Biochemist: The target is a PadR family transcriptional regulator from an unclassified Candidatus Gracilibacteria organism, possibly just one domain. The site spans helices, strands and loops, and the binder is a 92-residue minibinder.

Target: MESKIQSQMRKGILDFLVLGILKKSDTYGAEIIEILKNSDLIVVEGTVYPLLTRLKNDALISYYWVESESGHPRKYFQLTKSGKEAYELMSMSWLEIKNTVEKILNA

Starting binder: SLLRRVRRFQRRLLRRFRRGGSPRSLRRFIRRFMRRFRRRYGGSPDMEEAAKALGDERAAESADTIENVLELVESGELDGARQLLESALASQ

This is the structural model for those sequences.
């Protein structure tokens, strides 16, 4: 019960964070995971890759292949126009949620 | 069928992970499959795109998983690669 609730709260935040990472720079899945882990967010590959697939299927991100010098080409993700718009809406909604939480819980 | 072929490979790959395959051997095993796939289904290095072009969305999903597993192996994240593959197979 609590695990499901915690998971659902994190899902909306992870979408926002991933789109924000891609707003700063196109990158690949393993780097996204590293950035999230370095920011003290507990994430696993089994959560992030399905999220990337869902964002792709929702047309919020797309990808292209980048040749590597000695290895297999890497799939780089980028925001689509819809993805940039979604990120901006999520940013505004986050500020509203933050203010609402502070008003109700910290008053 | 294409879906059966891709899923059979995923199961073989998982067995290789569980038997302790080295990063180099896992990478070689996946790349060999991708080369055979490319020869058979359209020449593109993008297996997901090729499966979509054939109209098989479930095969495209399974191929996407293989591509993601390879990326994790290339990045040295073997536990994550195995877990991703396990999760994908459990959802069948």
């Amino acid at each position: 019960m609590e695990s499901k609730i915690q998971s659902q709260m994190r899902k909306g935040i992870l979408d926002f964070l991933v789109l924000g990472i891609l707003k700063k720079s196109d990158t690949y899945g393993a780097e996204i995971i590293e950035i999230l882990k370095n920011s003290d967010l507990i994430v696993v590959e089994g959560t992030v890759y399905p999220l990337l697939t869902r964002l792709k299927n929702d047309a919020l991100i797309s990808y292209y292949w980048v040749e590597s010098e000695s290895g297999h080409p890497r799939k780089y993700f980028q925001l689509t126009k819809s993805g940039k718009e979604a990120y901006e809406l999520m940013s505004m909604s986050w500020l509203e949620i933050k203010n609402t939480v502070e008003k109700i819980l910290n008053a | 069928s294409l879906l059966r072929r891709v899923r059979r490979f995923q199961r073989r790959l998982l067995r290789r992970f569980r038997r302790g395959g080295s990063p180099r051997s896992l990478r070689r095993f996946i790349r060999r499959f991708m080369r055979r796939f490319r020869r058979r289904y359209g020449g593109s290095p993008d297996m997901e795109e090729a499966a979509k072009a054939l109209g098989d969305e479930r095969a495209a999903e399974s191929a996407d998983t293989i591509e993601n597993v390879l990326e994790l192996v290339e990045s040295g994240e073997l536990d994550g690669a195995r877990q991703l593959l396990e999760s994908a197979l459990a959802s069948q």

Structural biologist: All structures and binding effects here are predictions, and they may be mistaken. The target's helices present Ala30, Glu34, Glu45, Tyr49 and Lys56, its strands Tyr63, Trp65, Arg74 and Lys75, and a loop His72 and Pro73. Each variant changes the binder and is compared with the template, the best design so far.

Biochemist: First come p.Pro45Val and p.Glu71Asp. Loop residue Pro45 has no stable contact. Glu71, in helix 4, packs against target Tyr28 and Ala30 and hydrogen-bonds to Tyr49 and the Ala30 backbone. Would predicted binding be unaffected?

Structural biologist: Yes, essentially, so the template stays. Val45 rests on target Trp65, while Asp71 keeps both hydrogen bonds and adds a salt bridge and backbone hydrogen bond with target Arg74. Lost packing may offset those gains.

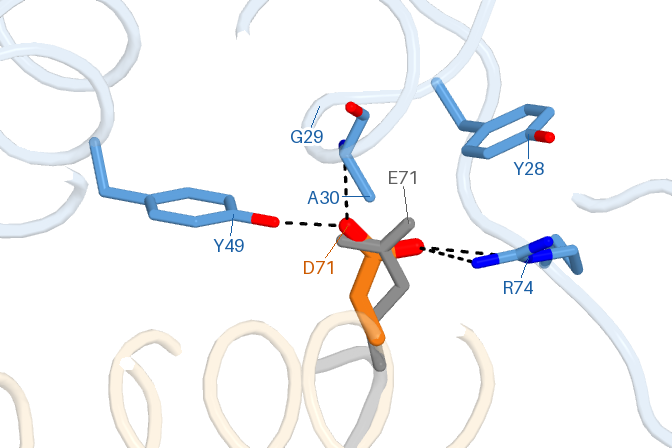
The p.Glu71Asp change, old side chain gray and new orange, with target Tyr28, Ala30, Tyr49 and Arg74 in blue. These views use one predicted model apiece and draw its polar contacts as dashes; only those that persist from model to model count as bonds in the text.

Biochemist: Now p.Glu71Asp comes with p.Glu77Arg. The binder's Glu77 sits in a loop near target Glu45. What happens to the modelled strength of the complex?

Structural biologist: It increases, and this becomes the template. Asp71 behaves as before, and Arg77 forms salt bridges with target Glu34 and Glu45, despite nearby Lys37. Turning repulsion into attraction probably helps, though neither change is tested alone.

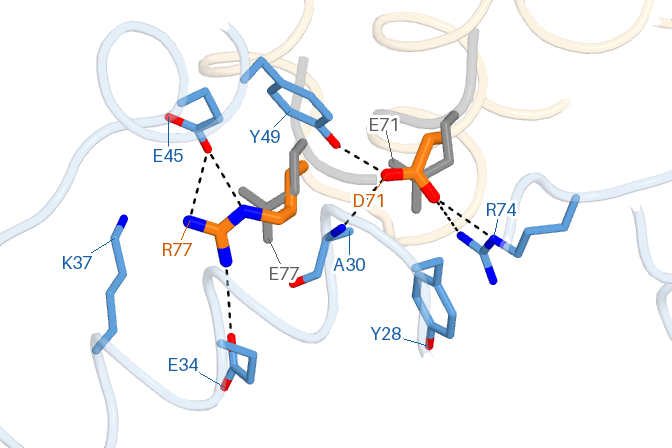
Changes p.Glu71Asp and p.Glu77Arg with target Glu34, Glu45, Tyr49 and Arg74.

Biochemist: Take p.Asp71Tyr and p.Glu74Arg, both in helix 4. Asp71 holds target Ala30, Tyr49 and Arg74, while Glu74 grazes Ser70, His72 and Arg74. Would this be expected to bind less well?

Structural biologist: Yes, far less well, with no reliable placement on the target. Tyrosine may be too bulky, and the new arginine could repel the target's Arg74.

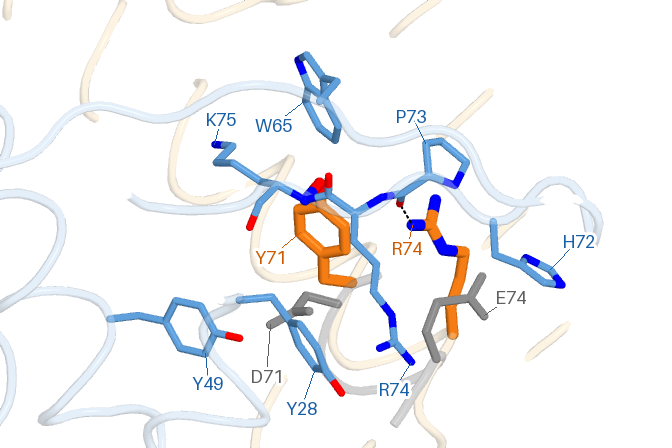
Changes p.Asp71Tyr and p.Glu74Arg with target Tyr49, His72 and Arg74.

Biochemist: Are p.Leu70Ala and p.Asp71Trp bad news for predicted binding? Leu70, beside that same aspartate, only brushes target His72.

Structural biologist: Yes, it suffers badly, and no convincing arrangement emerges. A large ring probably cannot replace the aspartate's polar network, although losing the leucine may also matter.

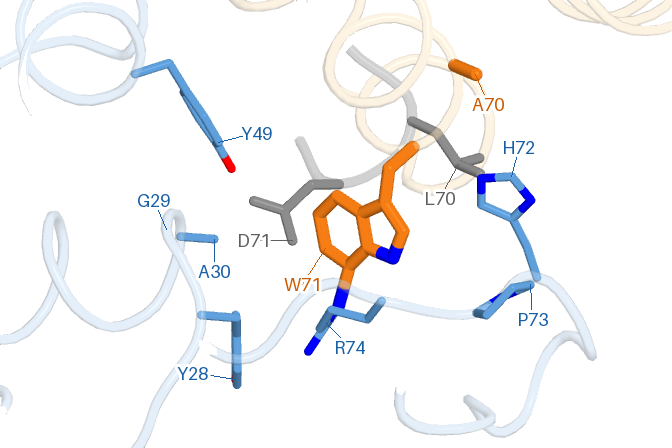
Changes p.Leu70Ala and p.Asp71Trp with target Tyr49, His72 and Arg74.

Biochemist: Loop residue Asp46 packs against and hydrogen-bonds to target Tyr63 and Trp65. Glu67, in helix 4, touches target Trp65 and pairs with Lys75. Do p.Asp46Glu and p.Glu67Tyr tighten or loosen the modelled complex?

Structural biologist: They loosen it. Tyr67 lies against target Trp65 and hydrogen-bonds to the backbone from Pro73 to Lys75, but loses the salt bridge. Glu46 gives up both hydrogen bonds, and binder Asp64 releases target Thr53 and Lys56. Those losses seem to outweigh the added packing.

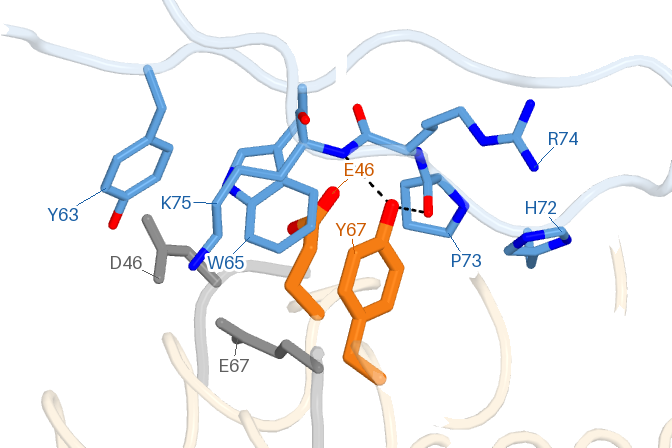
Changes p.Asp46Glu and p.Glu67Tyr with target Tyr63, Trp65, Pro73 and Lys75.

Biochemist: Would p.Asp46Tyr and p.Asp71His, replacing both hydrogen-bonding aspartates, leave predicted binding unaffected?

Structural biologist: No, it drops sharply, and the binder's position becomes uncertain. Rings may fit poorly at either spot. Every ring so far at binder position 71 has fared badly, though always alongside another change.

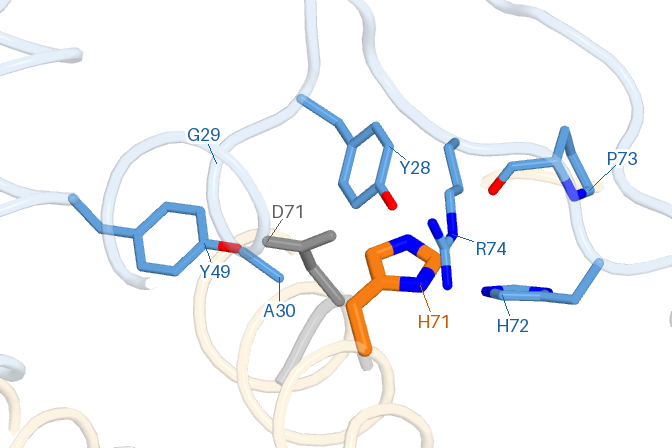
The p.Asp71His change with target Ala30, Tyr49 and Arg74.

Biochemist: In helix 4, Asp64 hydrogen-bonds to target Thr53 and pairs with Lys56 and Lys75, while Leu72 packs against target Glu45 and Tyr49. What do p.Asp64Val and p.Leu72Arg do to computed binding?

Structural biologist: They weaken it greatly, leaving no trustworthy pose. Valine cannot balance two lysines, and arginine replaces a hydrophobic contact with a charge. Either could be responsible.

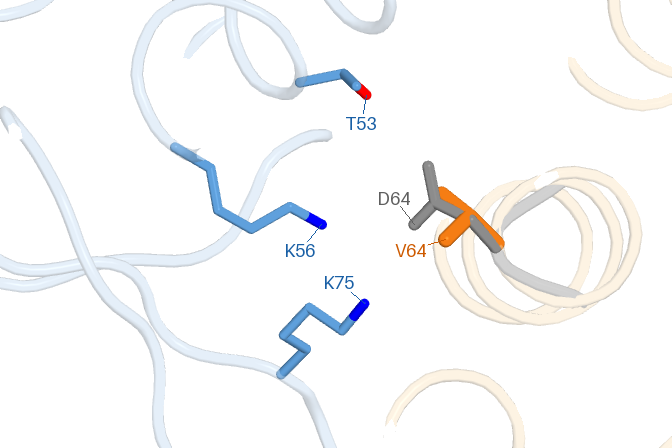
The p.Asp64Val change, overlaid on the earlier design's pose, with target Thr53, Lys56 and Lys75.

Biochemist: Next are p.Asp46Glu and p.Glu74Asp. Asp46 grips target Tyr63 and Trp65, and Glu74 skims the region around His72. Is this variant expected to bind less well?

Structural biologist: Yes, less well. Glu46 keeps the hydrogen bond to target Tyr63 but not to Trp65, and Asp74 hardly reaches target Arg74. Both Glu46 variants lose that Trp65 bond, suggesting the extra carbon spoils the geometry.

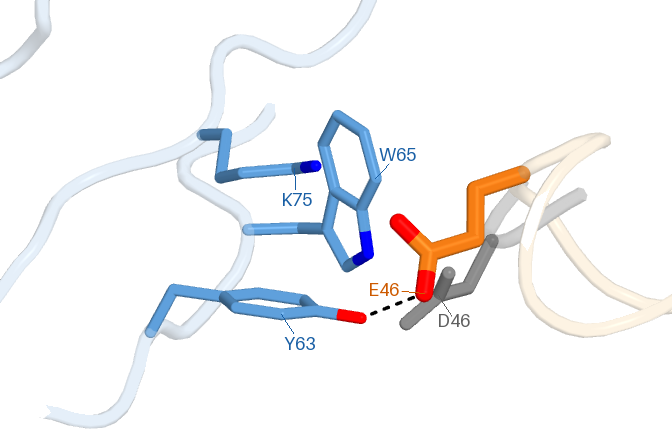
The p.Asp46Glu change with target Tyr63, Trp65 and Lys75.

Biochemist: In helix 3, Glu48 forms salt bridges with target Lys56 and Lys75, and Glu49 brushes Tyr63. Are p.Glu48Arg and p.Glu49Lys bad news in the prediction?

Structural biologist: No, they are neutral, and the template stays. Arg48 loses the salt bridges and sits near target Lys56, but hydrogen-bonds to Asn57. Lys49 remains peripheral. The contacts don't fully explain this tolerance.

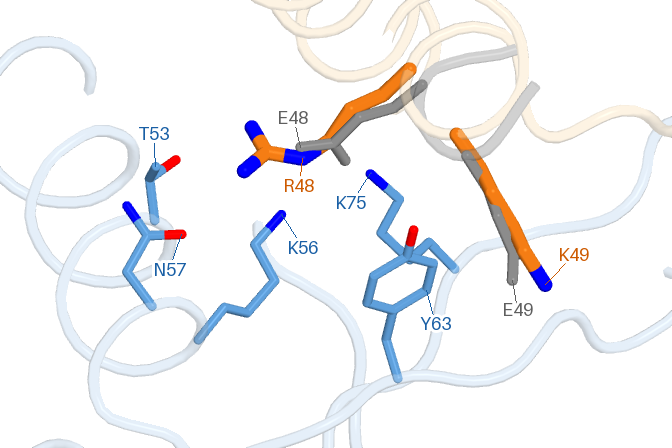
Changes p.Glu48Arg and p.Glu49Lys with target Lys56, Asn57, Tyr63 and Lys75.

Biochemist: In this template, Pro45 packs against target Trp65 and Pro73, and Asp71 still holds Ala30, Tyr49 and Arg74. Do p.Pro45Val and p.Asp71Gln tighten or loosen the modelled complex?

Structural biologist: They tighten it, and both carry forward. Gln71 switches partners, hydrogen-bonding to the backbone of target Pro73 and Lys75 and packing against Arg74 and Lys75. Binder Asn68 also gains a hydrogen bond to target Lys75. Val45 only grazes Trp65, so the amide, which can both donate and accept hydrogen bonds, seems the likelier contributor.

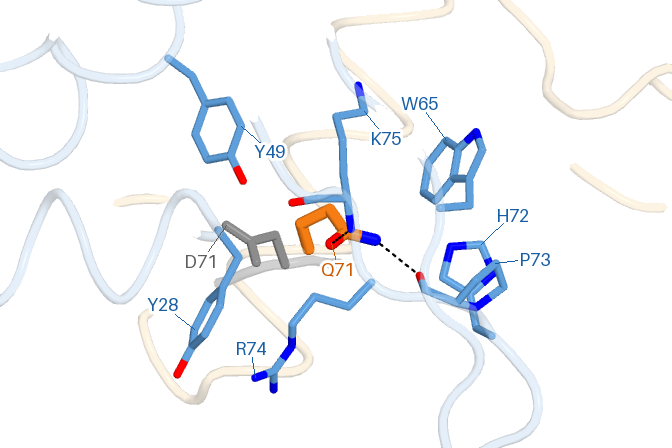
The p.Asp71Gln change with target Pro73, Arg74 and Lys75.

Biochemist: Glu74 now rests on target His72. Arg77 packs against target Ala30 and Ile33 and pairs with Glu34 and Glu45. Would p.Glu74Asp and p.Arg77Lys leave predicted binding unaffected?

Structural biologist: No, it rises, making this the template. Asp74 keeps the His72 contact. Lys77 retains the salt bridges and extends its packing to target Glu34 and Glu45, so its slimmer tip may fit better.

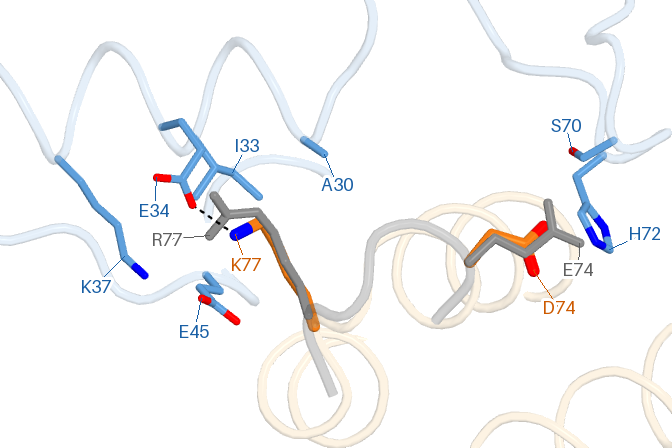
Changes p.Glu74Asp and p.Arg77Lys with target Ile33, Glu34, Glu45 and His72.

Biochemist: What do p.Val45Pro and p.Asp64Pro do to the complex's computed strength? Val45 brushes target Trp65, and Asp64 bridges Lys56 and Lys75.

Structural biologist: They weaken it greatly, and the binder shifts. Pro45 regains target Trp65 and Pro73, but Pro64 has no lasting contact. Earlier templates tolerate Pro45, so I suspect Pro64, which removes the charge and may distort helix 4.

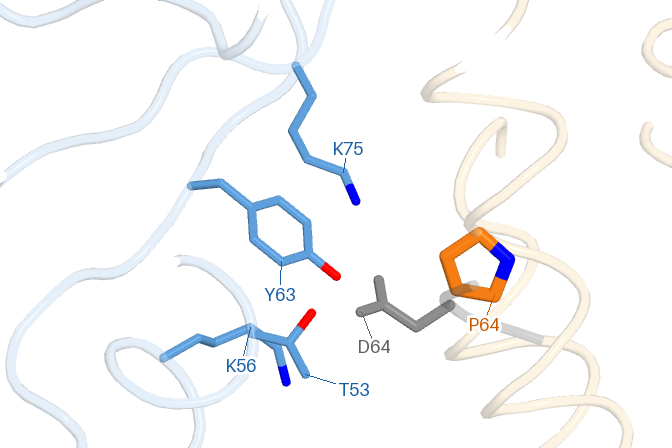
The p.Asp64Pro change with target Thr53, Lys56 and Lys75.

Biochemist: Gln71 packs against target Trp65, Arg74 and Lys75 and bonds to the backbone there. Leu89, in helix 5, has no stable contact. With p.Gln71Asp and p.Leu89Val, is weaker binding expected?

Structural biologist: Yes, much weaker. Asp71 returns to target Ala30, Tyr49 and Arg74, and binder Asn68 loses Lys75. Val89 stays off the interface. Several salt bridges appear, yet apparently cannot replace the glutamine's network.

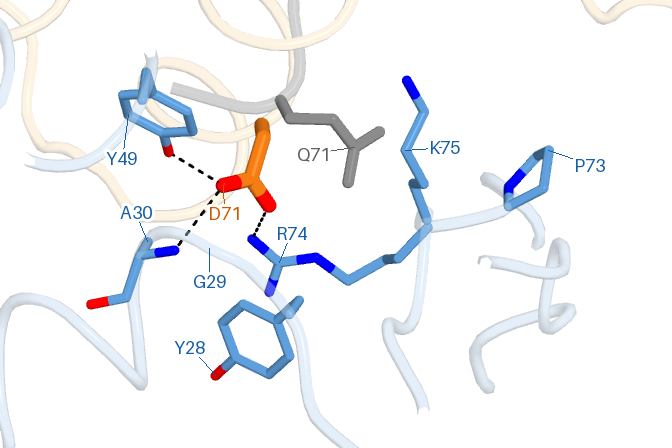
The p.Gln71Asp change with target Ala30, Tyr49, Arg74 and Lys75.

Biochemist: Is p.Gln71Asp with p.Ile66Val bad news for predicted binding? Ile66, in helix 4, has no regular target contact.

Structural biologist: Yes, very bad. Val66 also makes none, while Asp71 and Asn68 repeat the same rearrangement. Two large losses with different partners implicate removing the glutamine, though effects within the binder remain possible.

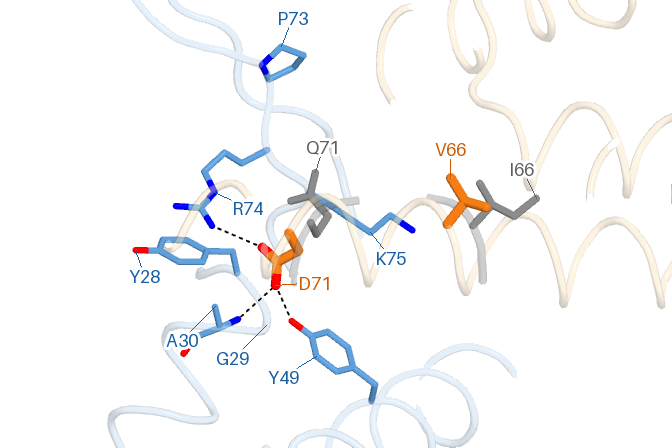
Changes p.Gln71Asp and p.Ile66Val with target Ala30, Tyr49, Arg74 and Lys75.

Biochemist: Ser62, in helix 4, makes no steady contact, and Lys77 nestles against target Ala30, Ile33, Glu34 and Glu45. Do p.Ser62Ala and p.Lys77Arg tighten or loosen the modelled complex?

Structural biologist: They loosen it greatly. Ala62 stays clear of the target. Arg77 keeps both salt bridges but loses the packing, and binder Gln83 loses its hydrogen bond to the target's Gly46 backbone. Charge alone seems insufficient, though the size of the drop is hard to explain.

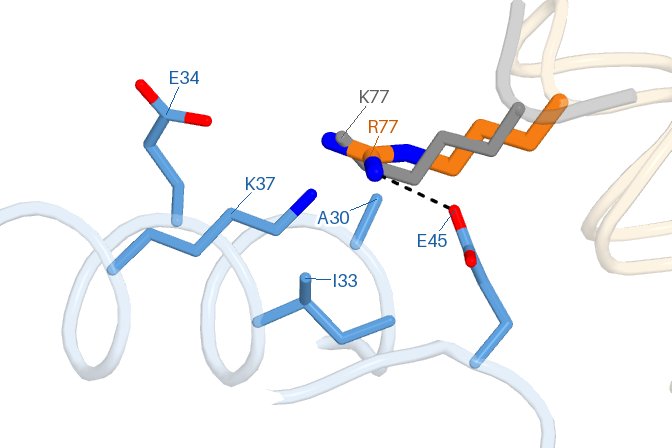
The p.Lys77Arg change with target Ala30, Ile33, Glu34 and Glu45.

Biochemist: Would p.Asp64Asn and p.Lys77Arg leave predicted binding unaffected? Asp64 pairs with the target's two lysines, and Lys77 with its two glutamates.

Structural biologist: No, it drops. Asn64 trades its salt bridges for a hydrogen bond to target Lys75. Arg77 keeps its salt bridges but packs only against target Ile33 and Glu45. Lost charge and looser packing may both contribute.

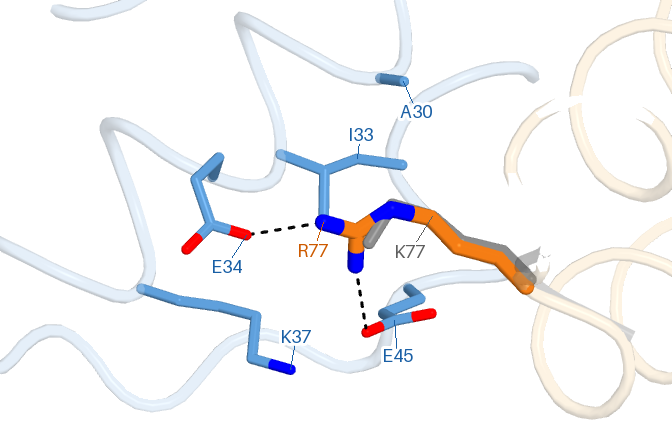
The p.Lys77Arg change with target Ile33, Glu34, Lys37 and Glu45.

Biochemist: Which design is best overall?

Structural biologist: The template carrying p.Pro45Val, p.Glu71Gln, p.Glu74Asp and p.Glu77Lys relative to the start. It is predicted to bind far better, with a confidently modelled interface.

Final binder: SLLRRVRRFQRRLLRRFRRGGSPRSLRRFIRRFMRRFRRRYGGSVDMEEAAKALGDERAAESADTIENVLQLVDSGKLDGARQLLESALASQ

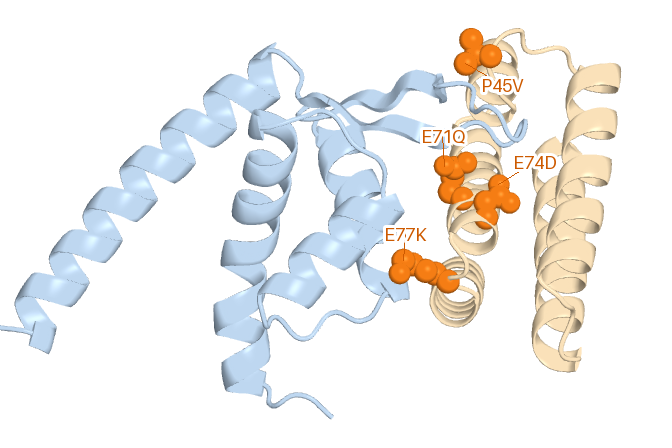
The final complex, target pale blue and binder pale orange, with side chains that differ from the start as orange spheres.

Biochemist: So what does this target want from a binder?

Structural biologist: With changes always paired, individual credit remains an inference. The predictions favor glutamine at binder position 71, bonding to the target's Pro73 and Lys75 backbone. They favor a positive charge at 77, preferably lysine, between target Glu34 and Glu45. Aspartate suits position 64, facing target Lys56 and Lys75, and position 46, against Tyr63 and Trp65. Binder Asn68, Leu72 and Leu84 cover target Tyr49, while positions 48 and 49 appear tolerant.

The predictions argue against rings at 71, returning to aspartate there in the final design, longer side chains at 46, and removing the charge at 64.